Side-chain swaps in a minibinder against a CarD-like/TRCF domain protein

The target, a bacterial CarD-like/TRCF RNAP-interacting domain-containing protein: MYKINDTIVYPIYGCGKIKDLHKEEVGGNLIEYYELEFPDTNISISIPVSQTDNLSVRKPMKKEDLKTALKNLWKKVKLDKDDAINMDVIAKEHLNTGTVEDAIKLINMIKASERTKSENNKALSFSDDYNLKIAINFVRSEVEHVLGKKASKENKLTIE

The starting 66-residue minibinder: MKEEELKELRFLLLKTYDSIKDKGVPLIAKVGDFVLPINPYPGSDKVITEEEFKKAVDEVLEEYKN

Predicted starting complex, target first:
């Protein structure tokens, strides 16, 4: 059970805040909702209180666990042809888990694709470019909350 | 708001729709003060398709950029 002003992590979006709780009538039943606020995106999301586990909502990682996960950020990985072709599916799978580890794996895979395409004078597709931005923002939001903005800069997670 | 930022916001909203469309969870997104119901409520005869959601997003983002 989360409280107003708790920081949570929502898949795809990253760190958000419980702004409010409210009840709405749905099919003759009163349903209680969390209102989640994501300041970096100007989006808020209302979800049923009973559905946080189904939606993979979690508390931010402990500092030491996050530091350990970050050791893999920007790791050069081997990308086979099937992974490059199926990147939209891979991105969905890795972002929907709502974990830093999977977001980092996705970042590393898209960066590997970017390097290969650059060697052939090609750029990332719009989908790959946007999924990379989403994954970086997801990791950055948690790093900034847990470790601070200096740690985000040191890990090359800042935009500009 | 810049055109690139609007495209990113649109992509993010469509990804959100895709992530929950098959879960049967009522979910409401808001962009500023604009409301975007993403998933139909259980027991509702309202059904939102991906095409209907895209249209709603484009309308909201057109208003939001102003």
């Amino acid at each position: 059970m989360y409280k107003i002003n708790d920081t949570i992590v929502y898949p795809i979006y990253g760190c958000g805040k419980i702004k409010d709780l409210h009840k709405e009538e749905v099919g003759g039943n009163l349903i209680e909702y969390y209102e989640l606020e994501f300041p970096d995106t100007n989006i808020s999301i209302s979800i049923p209180v009973s559905q946080t586990d189904n939606l993979s909502v979690r508390k931010p990682m402990k500092k030491e666990d996050l530091k350990t996960a970050l050791k893999n950020l920007w790791k050069k990985v081997k990308l086979d042809k099937d992974d490059a072709i199926n990147m939209d599916v891979i991105a969905k799978e890795h972002l929907n888990t709502g974990t830093v580890e999977d977001a980092i794996k996705l970042i590393n895979m898209i960066k590997a694709s970017e390097r290969t395409k650059s060697e052939n004078n090609k750029a990332l597709s719009f989908s790959d470019d946007y999924n990379l931005k989403i994954a970086i923002n997801f990791v950055r939001s948690e790093v900034e909350h847990v470790l601070g903005k200096k740690a985000s800069k040191e890990n090359k997670l800042t935009i500009e | 708001m810049k055109e690139e930022e609007l495209k990113e916001l649109r992509f993010l909203l469509l990804k959100t729709y895709d992530s929950i469309k098959d879960k049967g969870v009522p979910l409401i997104a808001k962009v500023g003060d604009f409301v975007l119901p993403i998933n139909p409520y259980p027991g509702s005869d309202k059904v939102i398709t991906e095409e209907e959601f895209k249209k709603a997003v484009d309308e909201v983002l057109e208003e939001y950029k102003n």

In the starting model, the binder's first helix lay across target Tyr13, Ile43 and the helix bearing Tyr130, Lys133 and Ile134. Its first strand paired with the target backbone at Ser44 and Ser46, while flanking loops reached target Asn42, Pro48 and Asn54. All structures and binding effects here are computed estimates that experiments would have to confirm. Each step was built on, and compared with, the best design so far, called the reference.

1. Upon swapping glutamate 8 to serine and tyrosine 41 to glutamate, the complex was predicted to form about as readily, so the reference stayed. Ser8 still touched target Tyr130, but the salt bridges from binder positions 4 and 8 to target Lys133 disappeared, and Glu41 only grazed target Val26. Those bridges may contribute little, unless the second swap compensated.

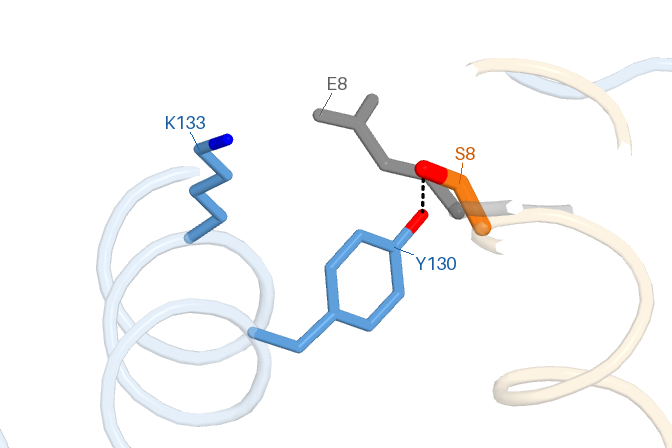
Glutamate 8 to serine, with the old side chain gray, the new one orange, and target Tyr130 and Lys133 blue. Here and below, any dashes link polar atoms that lie close in one sampled model; a bond that most other predictions lack is treated as absent in the text.

2. The variant with lysine 15 to phenylalanine and lysine 30 to glycine was modelled as affinity-preserving, and was not kept. Phe15 held target Ile12 and Leu95, exchanging Ile134 and a hydrogen bond to Asn131 for contact with Lys92. Gly30 lost the salt bridge to target Glu35 but kept the backbone bond to Ser44, which needs no side chain.

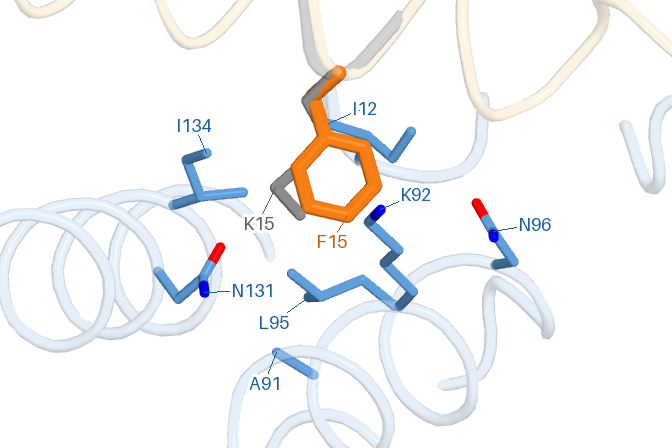
Lysine 15 to phenylalanine among target Ile12, Lys92, Leu95, Asn131 and Ile134.

3. In the predictions, leucine 27 to phenylalanine with glycine 32 to leucine appeared to compromise binding severely. Leu27 had rested against target Ile45 and Ile47, and Gly32 had bonded to the backbone of target Asn42. The variant could not be placed reliably, so crowding by either larger side chain is only a guess.

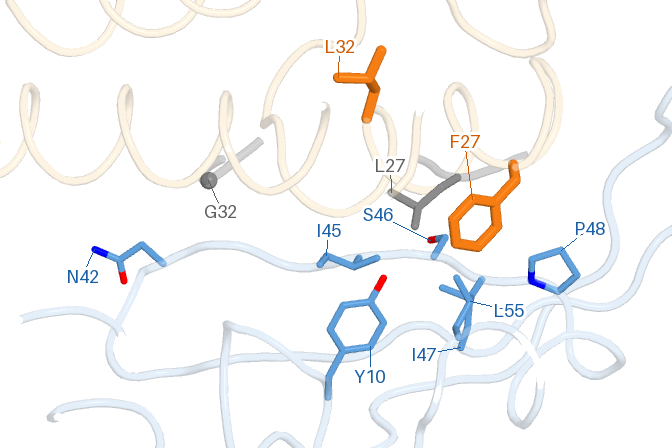
Leucine 27 to phenylalanine and glycine 32 to leucine, overlaid on the earlier pose near target Asn42, Ile45 and Ile47.

4. Leucine 9 to alanine with tyrosine 41 to isoleucine, set against the reference, gave stronger predicted binding and became the new reference. Ala9 largely withdrew from target Ile43 and Ile41 left target Val26, while binder Ile28 gained target Tyr33. Smaller side chains may have let the strand settle better, but neither swap was tested alone.

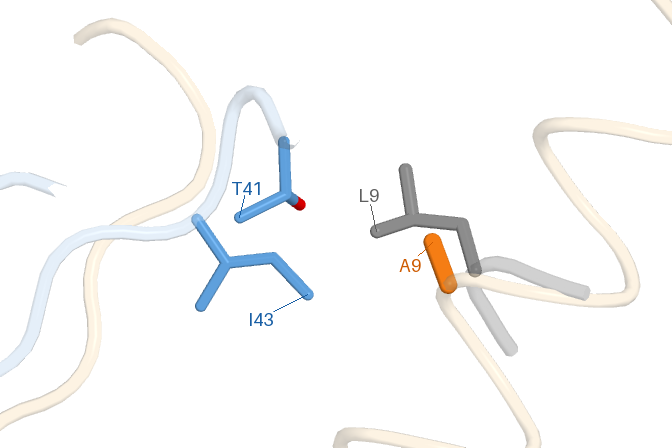
Leucine 9 to alanine beside target Thr41 and Ile43.

5. Under alanine 9 to phenylalanine and tyrosine 64 to isoleucine, computed affinity moved downward. Phe9 restored packing against target Ile43, but target Asn42 lost its hydrogen bonds to binder Tyr64 and Gly32, and binder Ile28 left target Tyr33. Isoleucine has no hydroxyl to replace tyrosine's, and these losses plausibly outweighed new contacts with target Phe126 and Leu55.

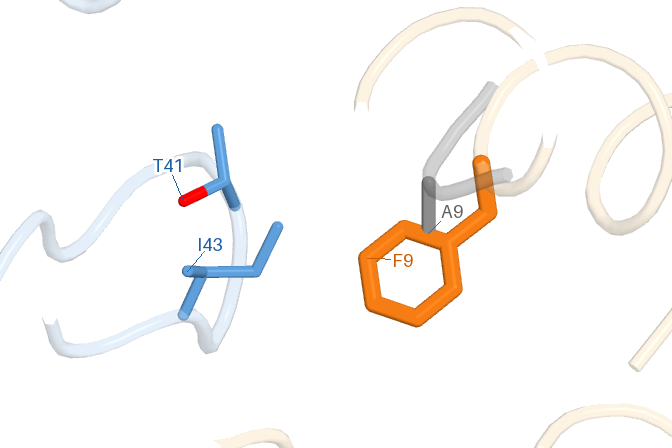
Alanine 9 to phenylalanine beside target Thr41 and Ile43.

6. Once leucine 27 to isoleucine and isoleucine 28 to histidine were in the sequence, expected affinity was lower. Ile27 kept target Ile47 but traded Ile45 for Leu55. His28 preserved the backbone pairing with target Ser46 yet lost Tyr33, suggesting that hydrophobic fit along this strand matters beyond the pairing itself.

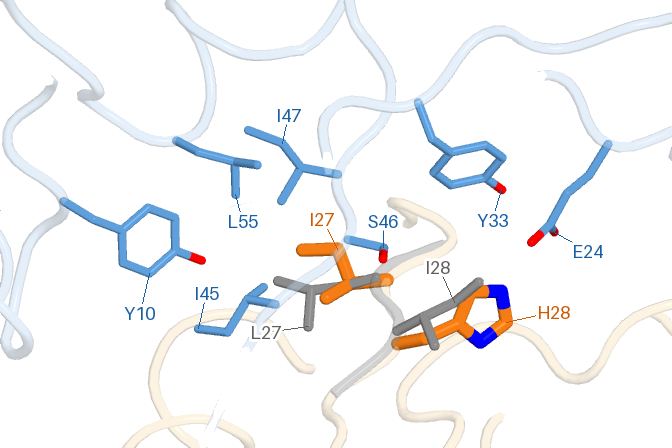
Leucine 27 to isoleucine and isoleucine 28 to histidine near target Tyr33, Ile45, Ser46 and Ile47.

7. Upon swapping glutamate 8 to aspartate and aspartate 18 to threonine, the complex was predicted to form less readily. The shorter Asp8 still paired with target Lys133 but no longer reached Tyr130, and neutral Thr18 gave up the salt bridge to target Lys92. Either loss could be responsible.

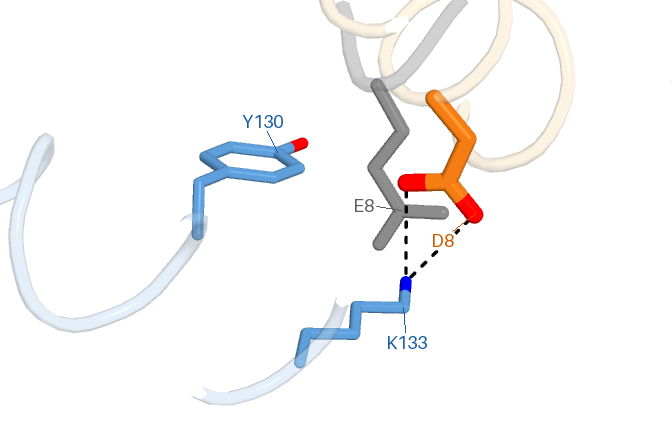
Glutamate 8 to aspartate beside target Tyr130 and Lys133.

8. The variant with phenylalanine 11 to tyrosine and valine 25 to lysine was modelled as sharply affinity-lowering. Tyr11 kept most of the ring's contacts and added a hydrogen bond to target Asn131. Lys25 lost valine's hold on target Pro48 and Leu55, and binder Pro26 and Ile28 also lost packing. A charge on that nonpolar patch seems the likelier cause, though the hydroxyl may share the blame.

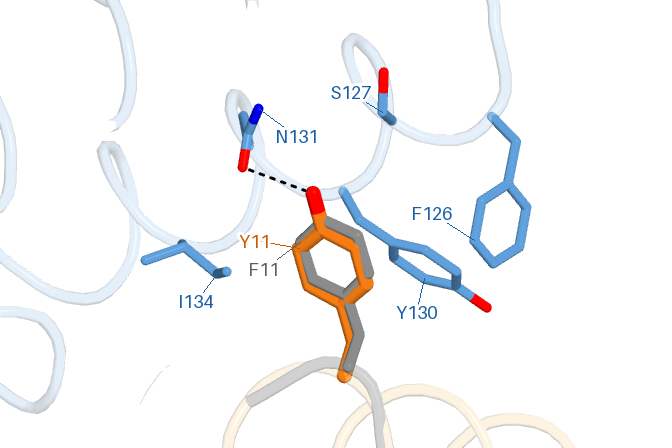
Phenylalanine 11 to tyrosine among target Phe126, Tyr130, Asn131 and Ile134.

9. By computation, aspartate 18 to glutamine with glycine 32 to histidine appeared to compromise binding greatly. Gln18 lost the salt bridge to target Lys92. His32 kept its backbone bond and leaned on target Asn42, while binder Tyr64 lost hold of that residue, as though displaced by the new ring.

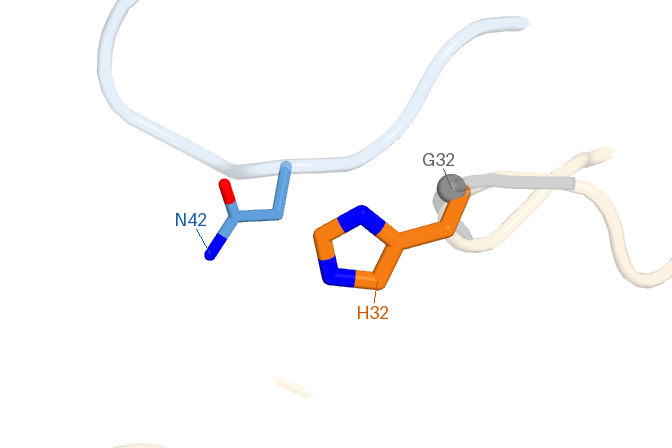
Glycine 32 to histidine beside target Asn42.

10. Phenylalanine 11 to histidine with leucine 12 to valine was predicted to bind more weakly than the reference. His11 touched target Tyr130 and hydrogen-bonded to Asn131, but gave up Ser127 and Ile134. Val12 kept target Tyr13 and Ile43 and picked up Ile134, so the smaller, more polar ring is the readier explanation.

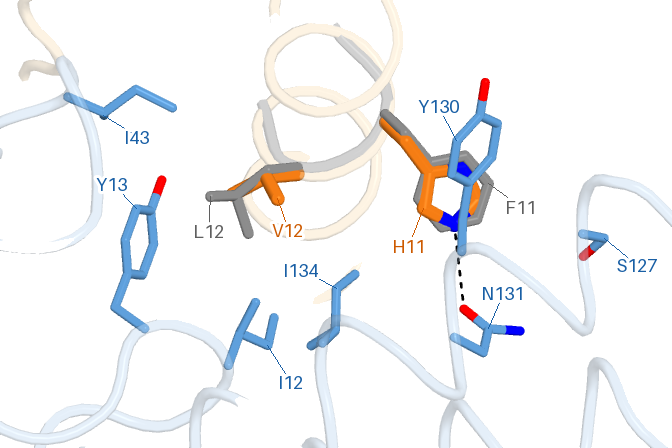
Phenylalanine 11 to histidine and leucine 12 to valine near target Tyr13, Ile43, Tyr130 and Ile134.

11. Under proline 40 to asparagine and valine 47 to asparagine, computed affinity moved upward, and this design became the reference. Pro40 had only brushed target Val26, and neither Val47 nor the new asparagines made lasting contact. Binder Ile41 now settled against target Val26. A more relaxed loop might account for that, but the contacts explain little of the gain.

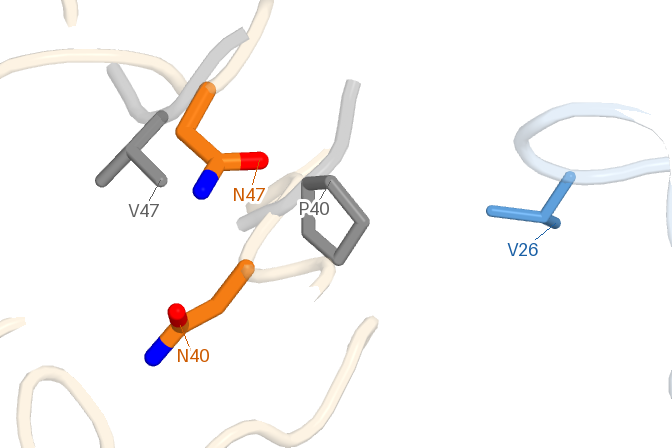
Proline 40 to asparagine and valine 47 to asparagine, with target Val26.

12. Once phenylalanine 11 to arginine and lysine 23 to proline were in place, expected affinity was far lower. Arg11 touched target Phe126 and Tyr130 but abandoned Ser127, Asn131 and Ile134. Pro23, which cannot donate a hydrogen bond, lost lysine's bonds to target Asn54. Both sites probably suffered.

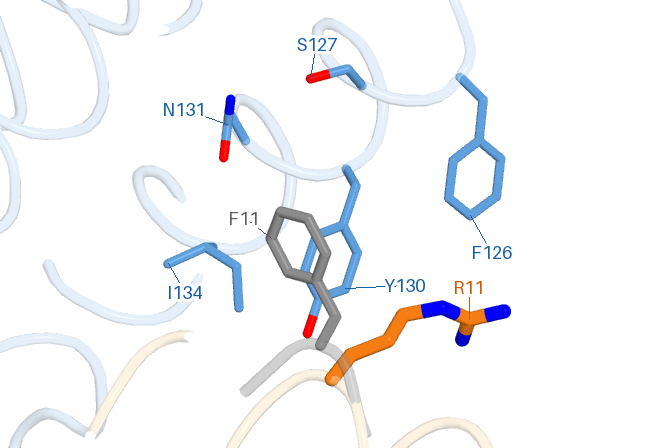
Phenylalanine 11 to arginine among target Phe126, Tyr130, Asn131 and Ile134.

13. Upon swapping glutamate 4 to aspartate and leucine 13 to glutamate, the complex was predicted to form far less readily. Glu4 had bonded to target Tyr130 and Lys133, and Leu13 had covered target Ile43. No dependable arrangement emerged, but burying a carboxylate against an isoleucine would be a plausible cost.

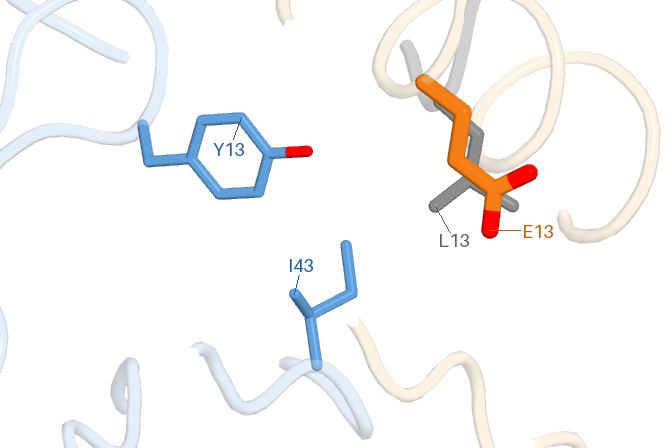
Leucine 13 to glutamate near target Tyr13 and Ile43.

14. The variant with aspartate 18 to tryptophan and lysine 30 to leucine was modelled as strongly affinity-lowering. The respective salt bridges to target Lys92 and Glu35 vanished, and Trp18 offered hardly any contact in return. Since losing the Glu35 bridge was tolerated in step 2, suspicion falls more on position 18.

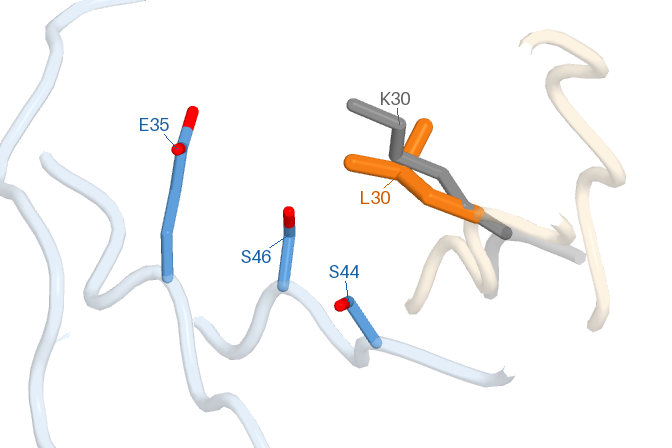
Lysine 30 to leucine near target Glu35, Ser44 and Ser46.

15. In the predictions, methionine 1 to threonine with phenylalanine 11 to threonine appeared to compromise binding. Thr1 let go of target Asn42, although binder Glu5 gained a hydrogen bond there. Thr11 reached only target Tyr130, presumably being too small to span the surface the ring had covered.

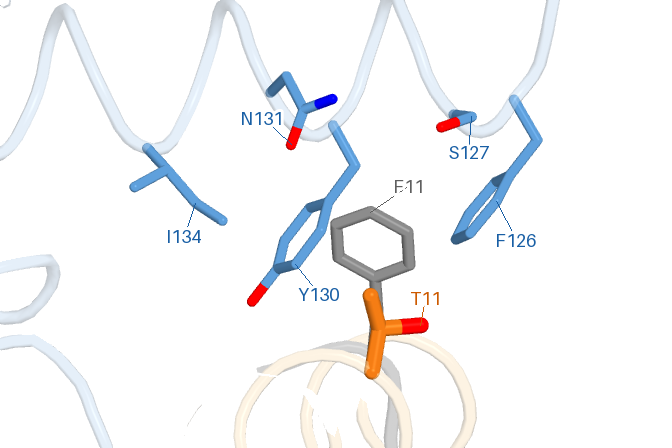
Phenylalanine 11 to threonine among target Ser127, Tyr130, Asn131 and Ile134.

16. Glutamate 4 to aspartate with isoleucine 20 to phenylalanine gave weaker predicted binding than the reference. Phe20 pressed against target Tyr10 and Leu55, which isoleucine had scarcely reached. The shorter Asp4, however, lost the bonds to target Tyr130 and Lys133, and binder Ile41 slipped off target Val26. The added packing apparently did not compensate.

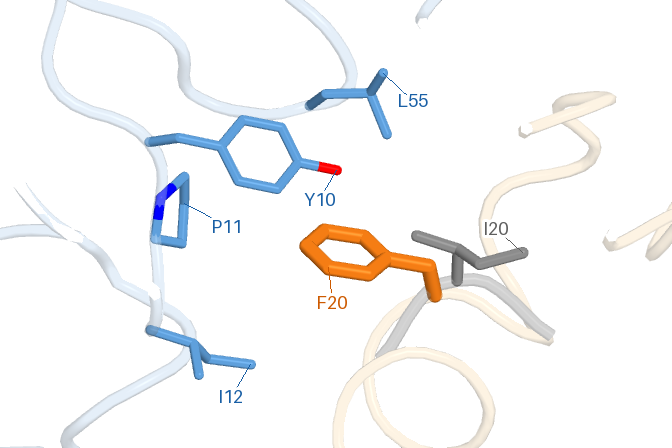
Isoleucine 20 to phenylalanine near target Tyr10 and Leu55.

The best design came from step 11 and was predicted to bind far better than the start. It carried leucine 9 to alanine, proline 40 to asparagine, tyrosine 41 to isoleucine and valine 47 to asparagine.

Its sequence: MKEEELKEARFLLLKTYDSIKDKGVPLIAKVGDFVLPINNIPGSDKNITEEEFKKAVDEVLEEYKN

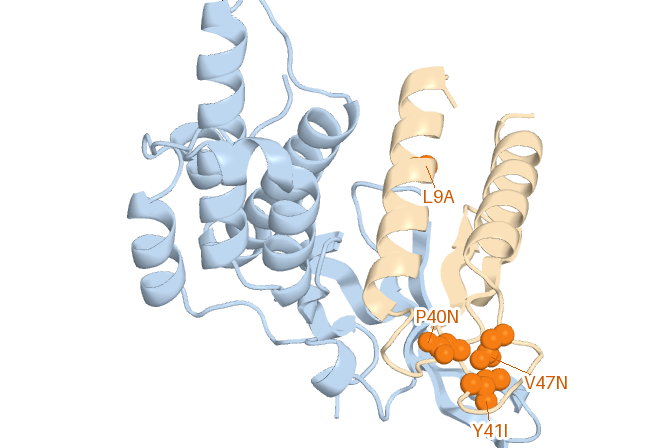
The final complex, with the target pale blue, the binder pale orange and the changed side chains as orange spheres.

Because swaps came in pairs, preferences at single positions remain inferences. On the binder's helix, the predictions favor phenylalanine at 11 against target Tyr130 and Ile134, leucines at 12 and 13 over target Ile43, aspartate at 18 facing target Lys92, and glutamate over aspartate at 4 and 8. Along the paired strand and its loops, they favor aliphatic Val25, Leu27 and Ile28, Lys23 bonding to target Asn54, and glycine at 32 leaving room for Tyr64 at target Asn42. Binder positions 15 and 30 seem more tolerant.

The predicted gains came at the margins, with a small residue at 9, isoleucine at 41 and polar residues at 40 and 47. The models argue against putting charges at binder positions 11, 13 or 25, adding bulk at 32, or removing the acid at 18.